A glutamine, with an amide that can both give and accept hydrogen bonds, sits among the hydrophobic and charged side chains of a site built mostly from β-strands. The site belongs to the outer membrane lipoprotein carrier protein of Campylobacter, and the binder is a nanobody.

Target sequence: MRKFILIFILSLNLFGSSQLEFKTLFGDFIQTITSQDQKISYTGTLAIDKEIGAFWHYKTPATKLIYFNKKQVVIIEPELEQAIITNLKNSPDIANILQNAKKLTDNEFQTIYDDTTYNIIIENSLPKLISYEDKLGNQAIIKFTQISKNQTIDTQLLIPQIPNNYDIIAN

Starting nanobody: EVQLVESGGGLVQPGGSLTLSCAASGFTFSGNWMAWYRQAPGKKRELVAFINRLGEYYYMDSVKGRFTISRDNAKNSVYLQMNSLRAEDTAVYYCAAMRSSGRVRSWGQGTLVTVSS

Computed backbone of the complex, before any changes:
Amino acid sequence: MRKFILIFILSLNLFGSSQLEFKTLFGDFIQTITSQDQKISYTGTLAIDKEIGAFWHYKTPATKLIYFNKKQVVIIEPELEQAIITNLKNSPDIANILQNAKKLTDNEFQTIYDDTTYNIIIENSLPKLISYEDKLGNQAIIKFTQISKNQTIDTQLLIPQIPNNYDIIAN
Amino acid sequence: EVQLVESGGGLVQPGGSLTLSCAASGFTFSGNWMAWYRQAPGKKRELVAFINRLGEYYYMDSVKGRFTISRDNAKNSVYLQMNSLRAEDTAVYYCAAMRSSGRVRSWGQGTLVTVSS
């Protein structure tokens, strides 16, 4: 009786697997946004823990800290001394979105979130590039460099730390 | 109505060079991302490189530093300069026109590159 149930469960796991498997991801990124004939590039780091959430640390040209967890998105803008907290019924699970993207070619994957199509290039089981068109029609490319998976990261990096003197805007 | 025609494929020794060309017609070339894909025998097609209208580019890791993608909007053409060719670069190479969302709208028929002694 239980033997055939285990075989069935194993088969389901094979269908649910994606090419990108990780517990943690950490690395550098360069994001370029193109609006008609103008472009701007941002640099920063990304940290993801599958069980905790994601942290996008924009470092240039201005500092911005974006935290995704299960219930909310927190955006901290130190130069404005401001934090924005958006409580979402279903906050984006960045790790799950990356892991369950649909395979299009040997190294290209696609996912849809909030009516935006994201194209993801994965090589050697690491994300290399994400491209999309935002709702304003701007073209965006995020290139990852120095990225690693399954290394130990300080989980405190994924917890927002809002200084007491900041204005807090709740949505 | 959309046509992409690849040329420049052939037989070359390891360490050699080839330039692939793709001539495009039937659409507004300058507004599209252009890409090269390849498919080796027994393998799935894979993205090799792309270039958008403003010169942002991508190369797959195994060709980075050896291949250069470029475009000439006046000639409606995209190129792939392939240097330091290796046996594992043997494949049919396809030109592609892509939407800004990354979706391929049109494929060429392909040009064969064989790297062998």

Each mutant is made from the baseline, meaning the best design so far, and is compared with it. All structures and outcomes here are computed, and none is confirmed by experiment. Residues are numbered sequentially along each chain, with no antibody numbering scheme.

## Phe50 to Val

With Phe50 swapped to Val in the binder's CDR2, the predicted affinity declines. The swap replaces an aromatic ring with a short, branched side chain that offers less hydrophobic surface. Neither the starting nanobody nor the mutant is placed reliably on the target, so there are no contacts to explain the decline. The starting design remains the baseline.

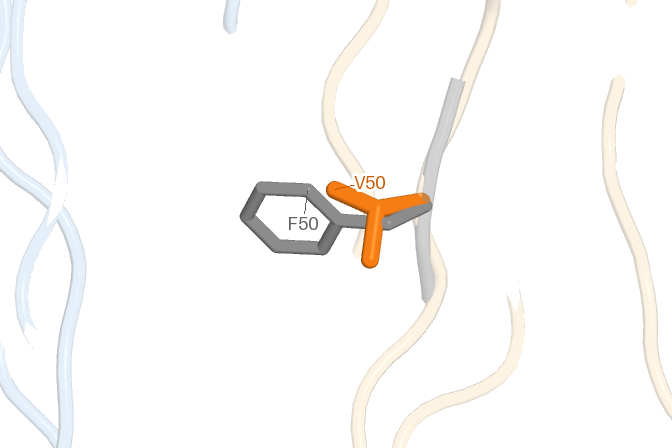
Phe50 to Val, with the old binder laid onto the new pose and the old side chain in gray, the new in orange; target residues are blue in close-ups, but none is near enough to draw here. Each close-up shows one of several predicted models, with close polar atoms joined by dashes; the text follows the consensus of the predictions, so the two can differ.

## Trp33 to Leu and Tyr58 to Ala

Swapping Trp33 to Leu in CDR1 together with Tyr58 to Ala in CDR2 pushes predicted binding downward. Both swaps take an aromatic side chain off the binder, and their effects cannot be separated. The binding mode is uncertain before and after, and neither swap is kept.

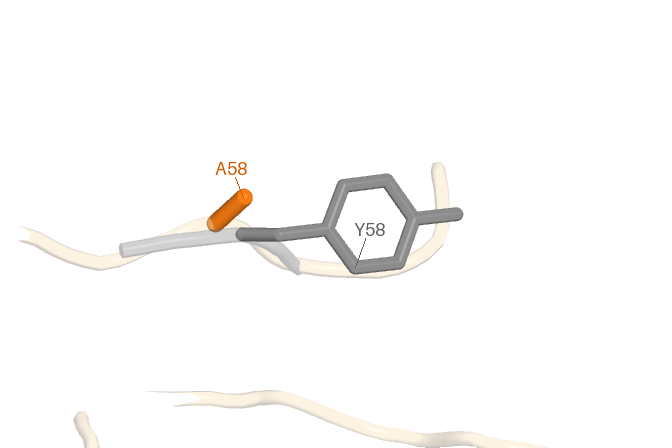
Tyr58 to Ala, with the old binder laid onto the new pose and no target residue close enough to show.

## Trp33 to Lys

Given Trp33 to Lys, the mutant is expected to fall short of the baseline in binding the target. A flexible, positively charged chain takes the place of a broad, flat ring in CDR1. Neither design settles into a dependable pose, so the loss cannot be tied to any target residue. The baseline keeps Trp33.

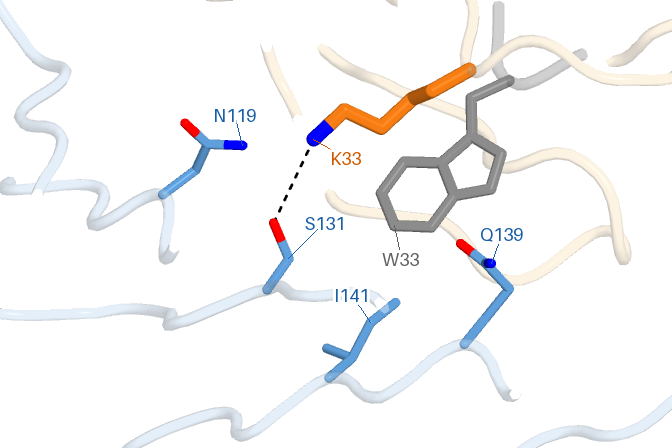
Trp33 to Lys, shown with target residues Asn119, Ser131, Gln139 and Ile141.

## Tyr58 to His

With Tyr58 to His included, the binder is predicted to underperform the baseline. Histidine keeps a ring and can form hydrogen bonds, but it is smaller than tyrosine and has a shorter reach. The complex is still too uncertain to show whether that is the cause. The swap is dropped.

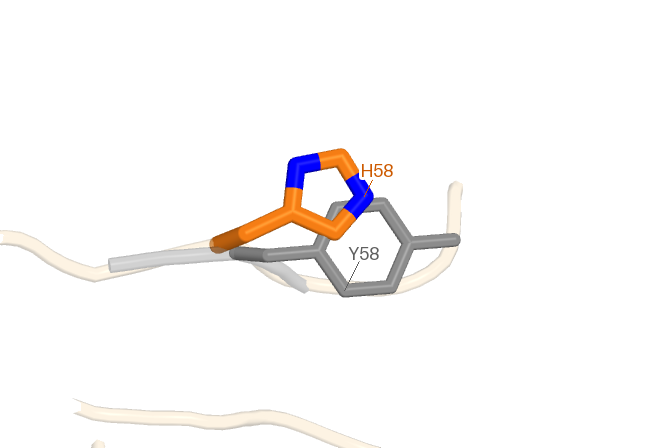
Tyr58 to His, with the old binder superimposed on the new pose and no target residue within drawing range.

## Trp33 to Asp

The computed consequence of Trp33 to Asp for complex formation is a loss. A negative charge at this binder position thus ranks below tryptophan, as a positive one does. This may mean that the position tolerates charge poorly, though there is no trustworthy pose to check the idea against. The baseline is unchanged.

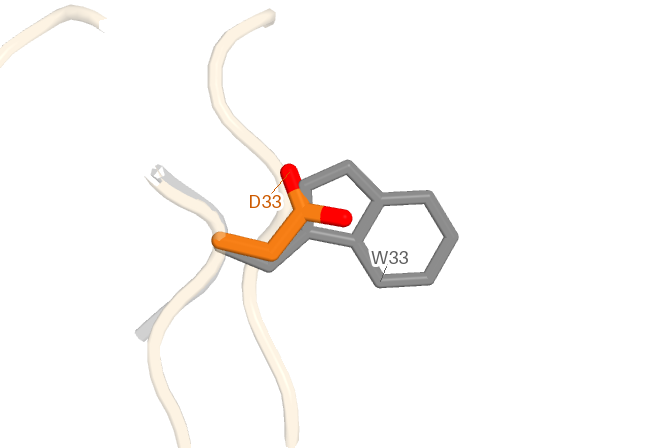
Trp33 to Asp, with the old binder laid onto the new pose and no target residue near enough to appear.

## Asn32 to Tyr

With Asn32 swapped to Tyr in CDR1, predicted engagement with the target intensifies greatly. The nanobody now has a well-defined place on the target, yet its Tyr32 makes no consistent contact there, so direct contacts do not explain the gain. The ring may help shape CDR1 or support neighbouring loops, but that is an inference. This mutant becomes the baseline.

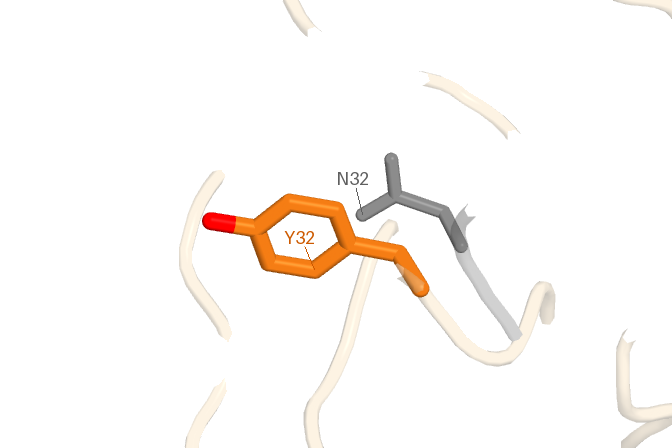
Asn32 to Tyr, with no target residue close enough to draw.

## Glu56 to Tyr

For the Glu56 to Tyr mutant, the modelled affinity declines steeply. In the baseline, Glu56 of CDR2 lies against the target's Thr32, Lys39 and Ile141 and forms a salt bridge with Lys39. Tyrosine is bulkier and uncharged, and with it the nanobody no longer has a reliable pose. Either the missing charge pair or the added bulk could be responsible. Glu56 stays.

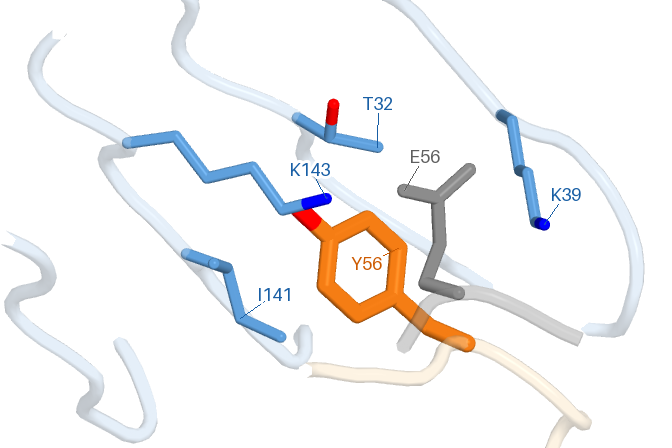
Glu56 to Tyr, shown with target residues Thr32, Lys39, Ile141 and Lys143.

## Glu56 to Asn

Swapping Glu56 to Asn sends predicted binding sharply downward. Asparagine is small and polar, yet the pose becomes uncertain just as it does with tyrosine, so bulk alone is an unlikely explanation. Both replacements lack a negative charge, which suggests that the salt bridge to the target's Lys39 helps hold CDR2 in place. The swap is not carried forward.

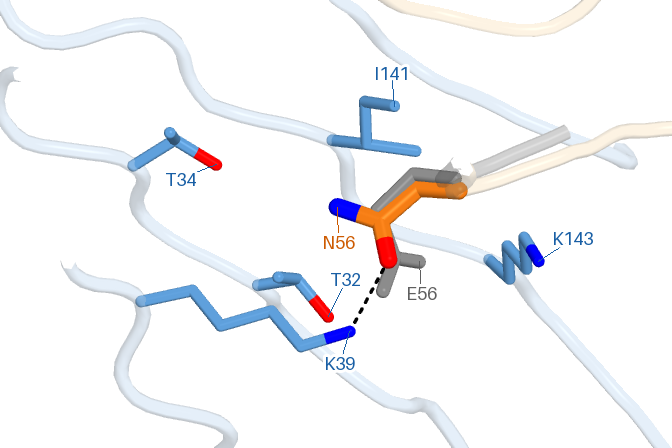
Glu56 to Asn, shown with target residues Thr32, Thr34, Lys39, Ile141 and Lys143.

## Tyr58 to Phe

Given Tyr58 to Phe, the mutant is expected to fall far short of the baseline. The binder's Tyr58 rests on the target's Ile121 and Leu129 and forms a hydrogen bond with Glu123. Phenylalanine keeps the ring and removes only the hydroxyl, yet the mutant cannot be placed with confidence. The likely reading is that this spot needs a bond to Glu123 as well as hydrophobic packing. The baseline keeps Tyr58.

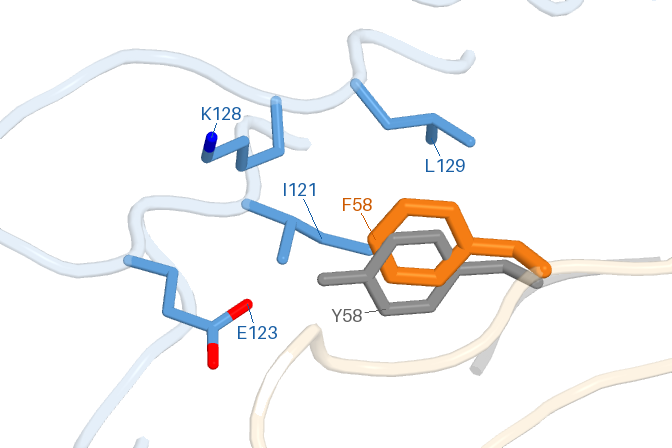
Tyr58 to Phe, shown with target residues Ile121, Glu123, Lys128 and Leu129.

## Trp33 to Leu and Glu56 to His

With both Trp33 to Leu and Glu56 to His, the binder is predicted to underperform the baseline by a wide margin. Before the swaps, Trp33 covers the target's Ser131, Gln139 and Ile141 and hydrogen-bonds to Gln139, while Glu56 pairs with the target's Lys39. Afterwards no dependable pose remains.

The other swaps at position 56 suggest that losing the acid could be enough to cause this, but the share due to Leu33 is unknown. Both swaps are dropped.

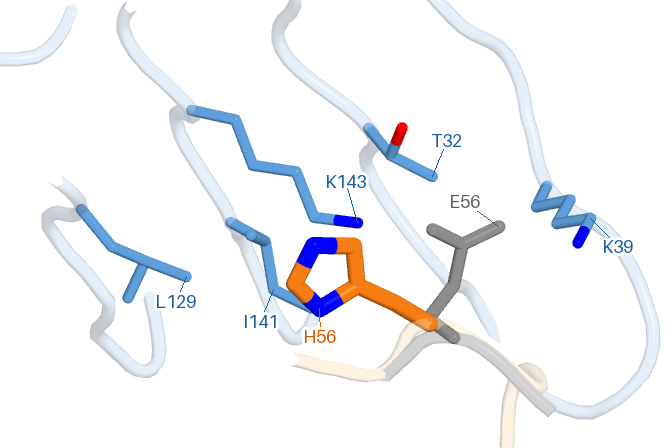
Glu56 to His, with the mutant laid onto the earlier design's pose beside target residues Thr32, Lys39, Leu129, Ile141 and Lys143.

## Met98 to Arg

For complex formation, Met98 to Arg in CDR3 brings a large computed gain. Methionine only grazes the target's Glu108 and Asn119, whereas arginine forms a salt bridge with Glu108. Its long chain and positive tip suit that acid, and the new pairing probably drives the improvement.

Contacts shift elsewhere too. The binder's framework Tyr37 now meets the target's Thr105, the backbone of its Ser101 hydrogen-bonds to the target's Gln110, and its Ser100 stops packing against Gln139. This mutant, carrying Tyr32 and Arg98, becomes the baseline.

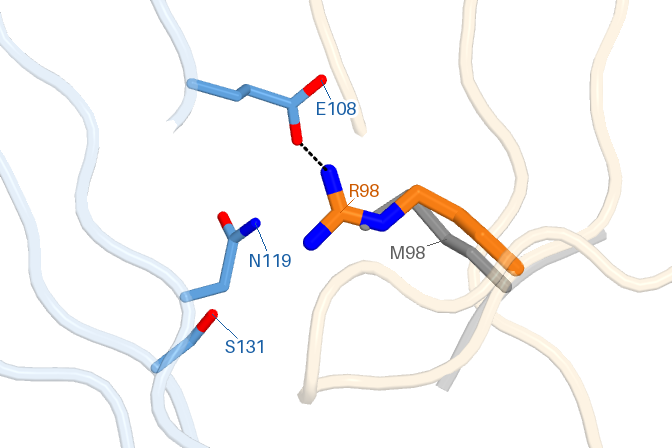
Met98 to Arg, shown with target residues Glu108, Asn119 and Ser131.

## Ser101 to Gly

With Ser101 swapped to Gly in CDR3, modelled engagement with the target fades. The backbone hydrogen bond to the target's Gln110 survives, but the packing against Thr117 disappears with the side chain. In CDR2, Arg53 also loses its salt bridge to the target's Asp37. Less packing and a more flexible loop are plausible causes, though neither is isolated. Ser101 stays.

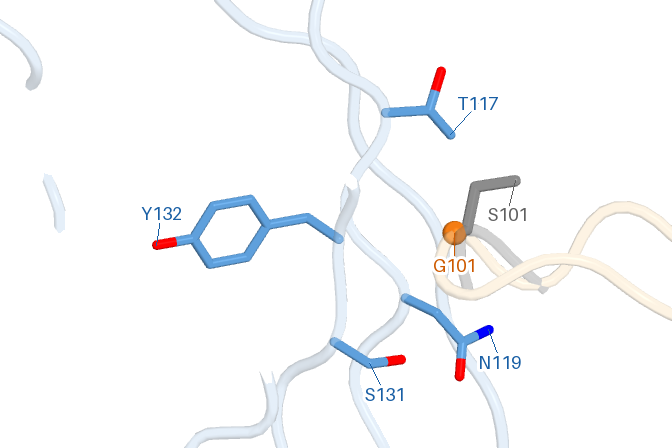
Ser101 to Gly, shown with target residues Thr117, Asn119, Ser131 and Tyr132.

## Leu54 to Ile

For the Leu54 to Ile mutant, the predicted affinity holds about steady. Leucine at this CDR2 position touches the target's Thr34 and Asp37, and isoleucine touches Thr34 and Lys39. Elsewhere in the binder, Ser100 regains contact with the target's Gln139, Glu56 loses contact with Ile141, and Ser101 loses its backbone bond to Gln110.

These changes appear either to be minor or to cancel out, and the position seems to accept either hydrophobic shape. With no clear advantage to the swap, the baseline keeps Leu54.

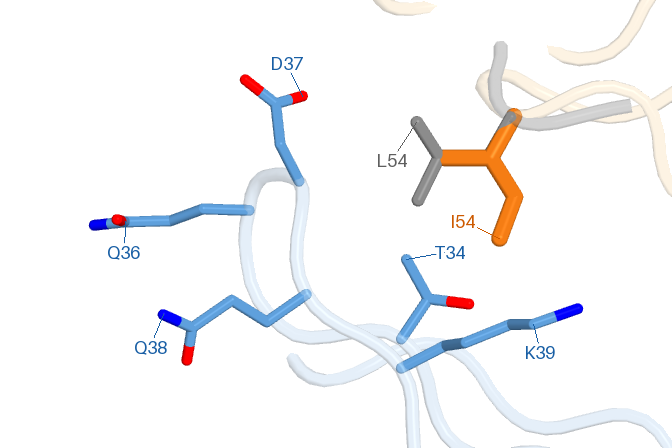
Leu54 to Ile, shown with target residues Thr34, Gln36, Asp37, Gln38 and Lys39.

## Ser101 to Ile

Given Ser101 to Ile, the mutant is expected to bind less well than the baseline. Isoleucine keeps the contact with the target's Thr117 and extends to Asn119 and Tyr132, but the backbone bond to Gln110 is lost. Next to it, the binder's Ser100 leaves Tyr132 to touch Gln139 and hydrogen-bond with Glu133, and the backbone of its Gly102 bonds to Asn119. Framework Asp61 no longer packs against the target's Glu123.

The contacts do not readily explain the decline, since much is gained. A bulky, branched residue may push CDR3 into a less favourable arrangement. The swap is dropped.

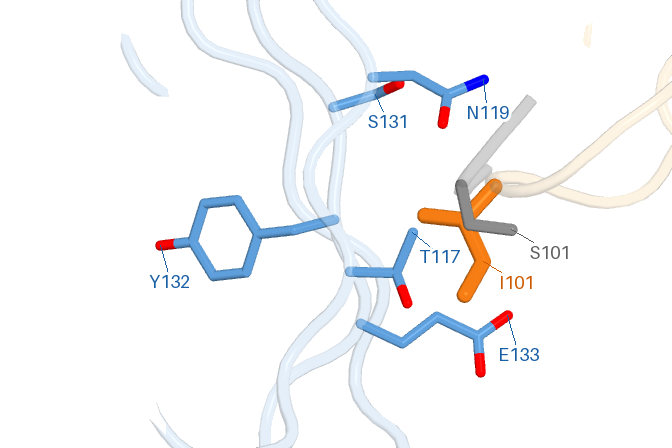
Ser101 to Ile, shown with target residues Thr117, Asn119, Ser131, Tyr132 and Glu133.

## Trp33 to Thr and Arg53 to Asn

With Trp33 to Thr in CDR1 and Arg53 to Asn in CDR2, the binder is predicted to outbind the baseline. Thr33 gives up tryptophan's packing against the target's Ser131, Gln139 and Ile141 but still hydrogen-bonds to Gln139. Asn53 trades the salt bridge with the target's Asp37 for its own hydrogen bond to Gln139.

The binder's Ser100 now also touches and hydrogen-bonds to that glutamine, and it makes a backbone-to-backbone bond with the target's Tyr132. Binder Tyr37 loses its contact with Thr105, and Ser101 its bond to Gln110. Smaller polar side chains may let the loops gather around Gln139, although neither swap is tested alone and the credit belongs to the pair. Both enter the baseline.

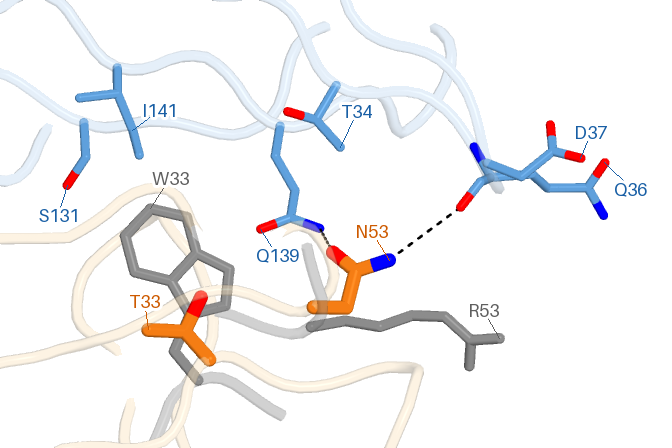
Trp33 to Thr and Arg53 to Asn, shown with target residues Thr34, Gln36, Asp37, Ser131, Gln139 and Ile141.

## Tyr58 to Ile

With Tyr58 swapped to Ile, predicted engagement with the target fades sharply. Isoleucine still touches the target's Leu129 and picks up Lys128, but it loses both the packing against Ile121 and the hydrogen bond to Glu123. The binder's Met60 comes into contact with Ile121 and Glu123, apparently without making up the difference. As with phenylalanine and the shorter histidine, the result suggests a need for tyrosine's ring with a hydroxyl at its far end. Tyr58 stays.

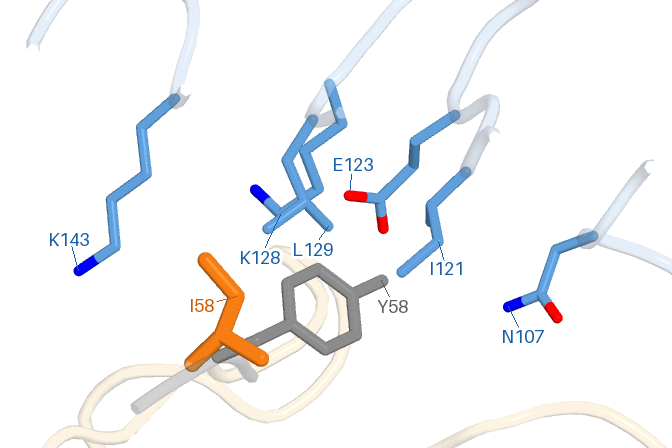
Tyr58 to Ile, shown with target residues Asn107, Ile121, Glu123, Lys128, Leu129 and Lys143.

## The best design and what the target favors

The best design overall carries Asn32 to Tyr, Trp33 to Thr, Arg53 to Asn and Met98 to Arg. It is predicted to bind far better than the starting nanobody, and its interface is modelled with confidence.

Final sequence: EVQLVESGGGLVQPGGSLTLSCAASGFTFSGYTMAWYRQAPGKKRELVAFINNLGEYYYMDSVKGRFTISRDNAKNSVYLQMNSLRAEDTAVYYCAARRSSGRVRSWGQGTLVTVSS

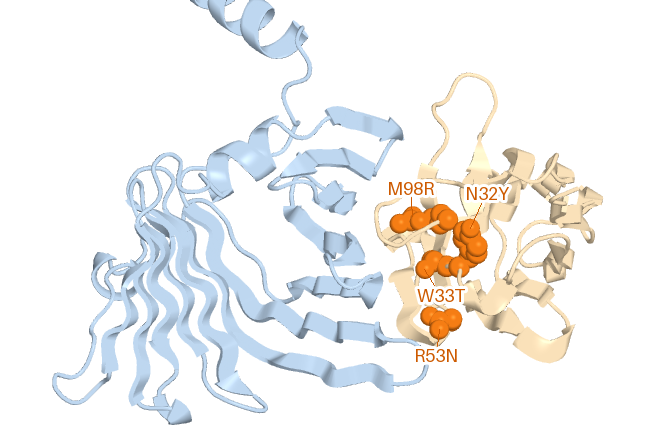
The whole final complex, with the target in pale blue, the binder in pale orange and the side chains that differ from the start as orange spheres.

The predictions favor a binder that matches the charged residues on the target's strands. That means an acid at position 56 for the target's Lys39, arginine at 98 for Glu108, and tyrosine at 58 to lie over Ile121 and Leu129 while bonding to Glu123. Around the target's Gln139 they favor small, neutral hydrogen-bonding side chains, with Thr33 and Asn53 as a pair alongside Ser100. They also strongly prefer tyrosine to asparagine at 32, even without a steady target contact.

Other modelled contacts support this core. The binder's Phe50 sits against the target's Leu129 and Ile141, its Arg99 pairs with Glu133, and its framework Tyr37 and Leu47 meet Glu108, although of these positions only 50 is tested. Position 54 takes leucine or isoleucine about equally well, and serine suits 101 better than glycine or isoleucine.

The swaps to avoid, by these predictions, are above all those that remove the charge at 56 or replace the tyrosine at 58, even with phenylalanine. A charged residue at 33 and valine at 50 are also disfavored, on the less certain evidence of designs without a reliable pose.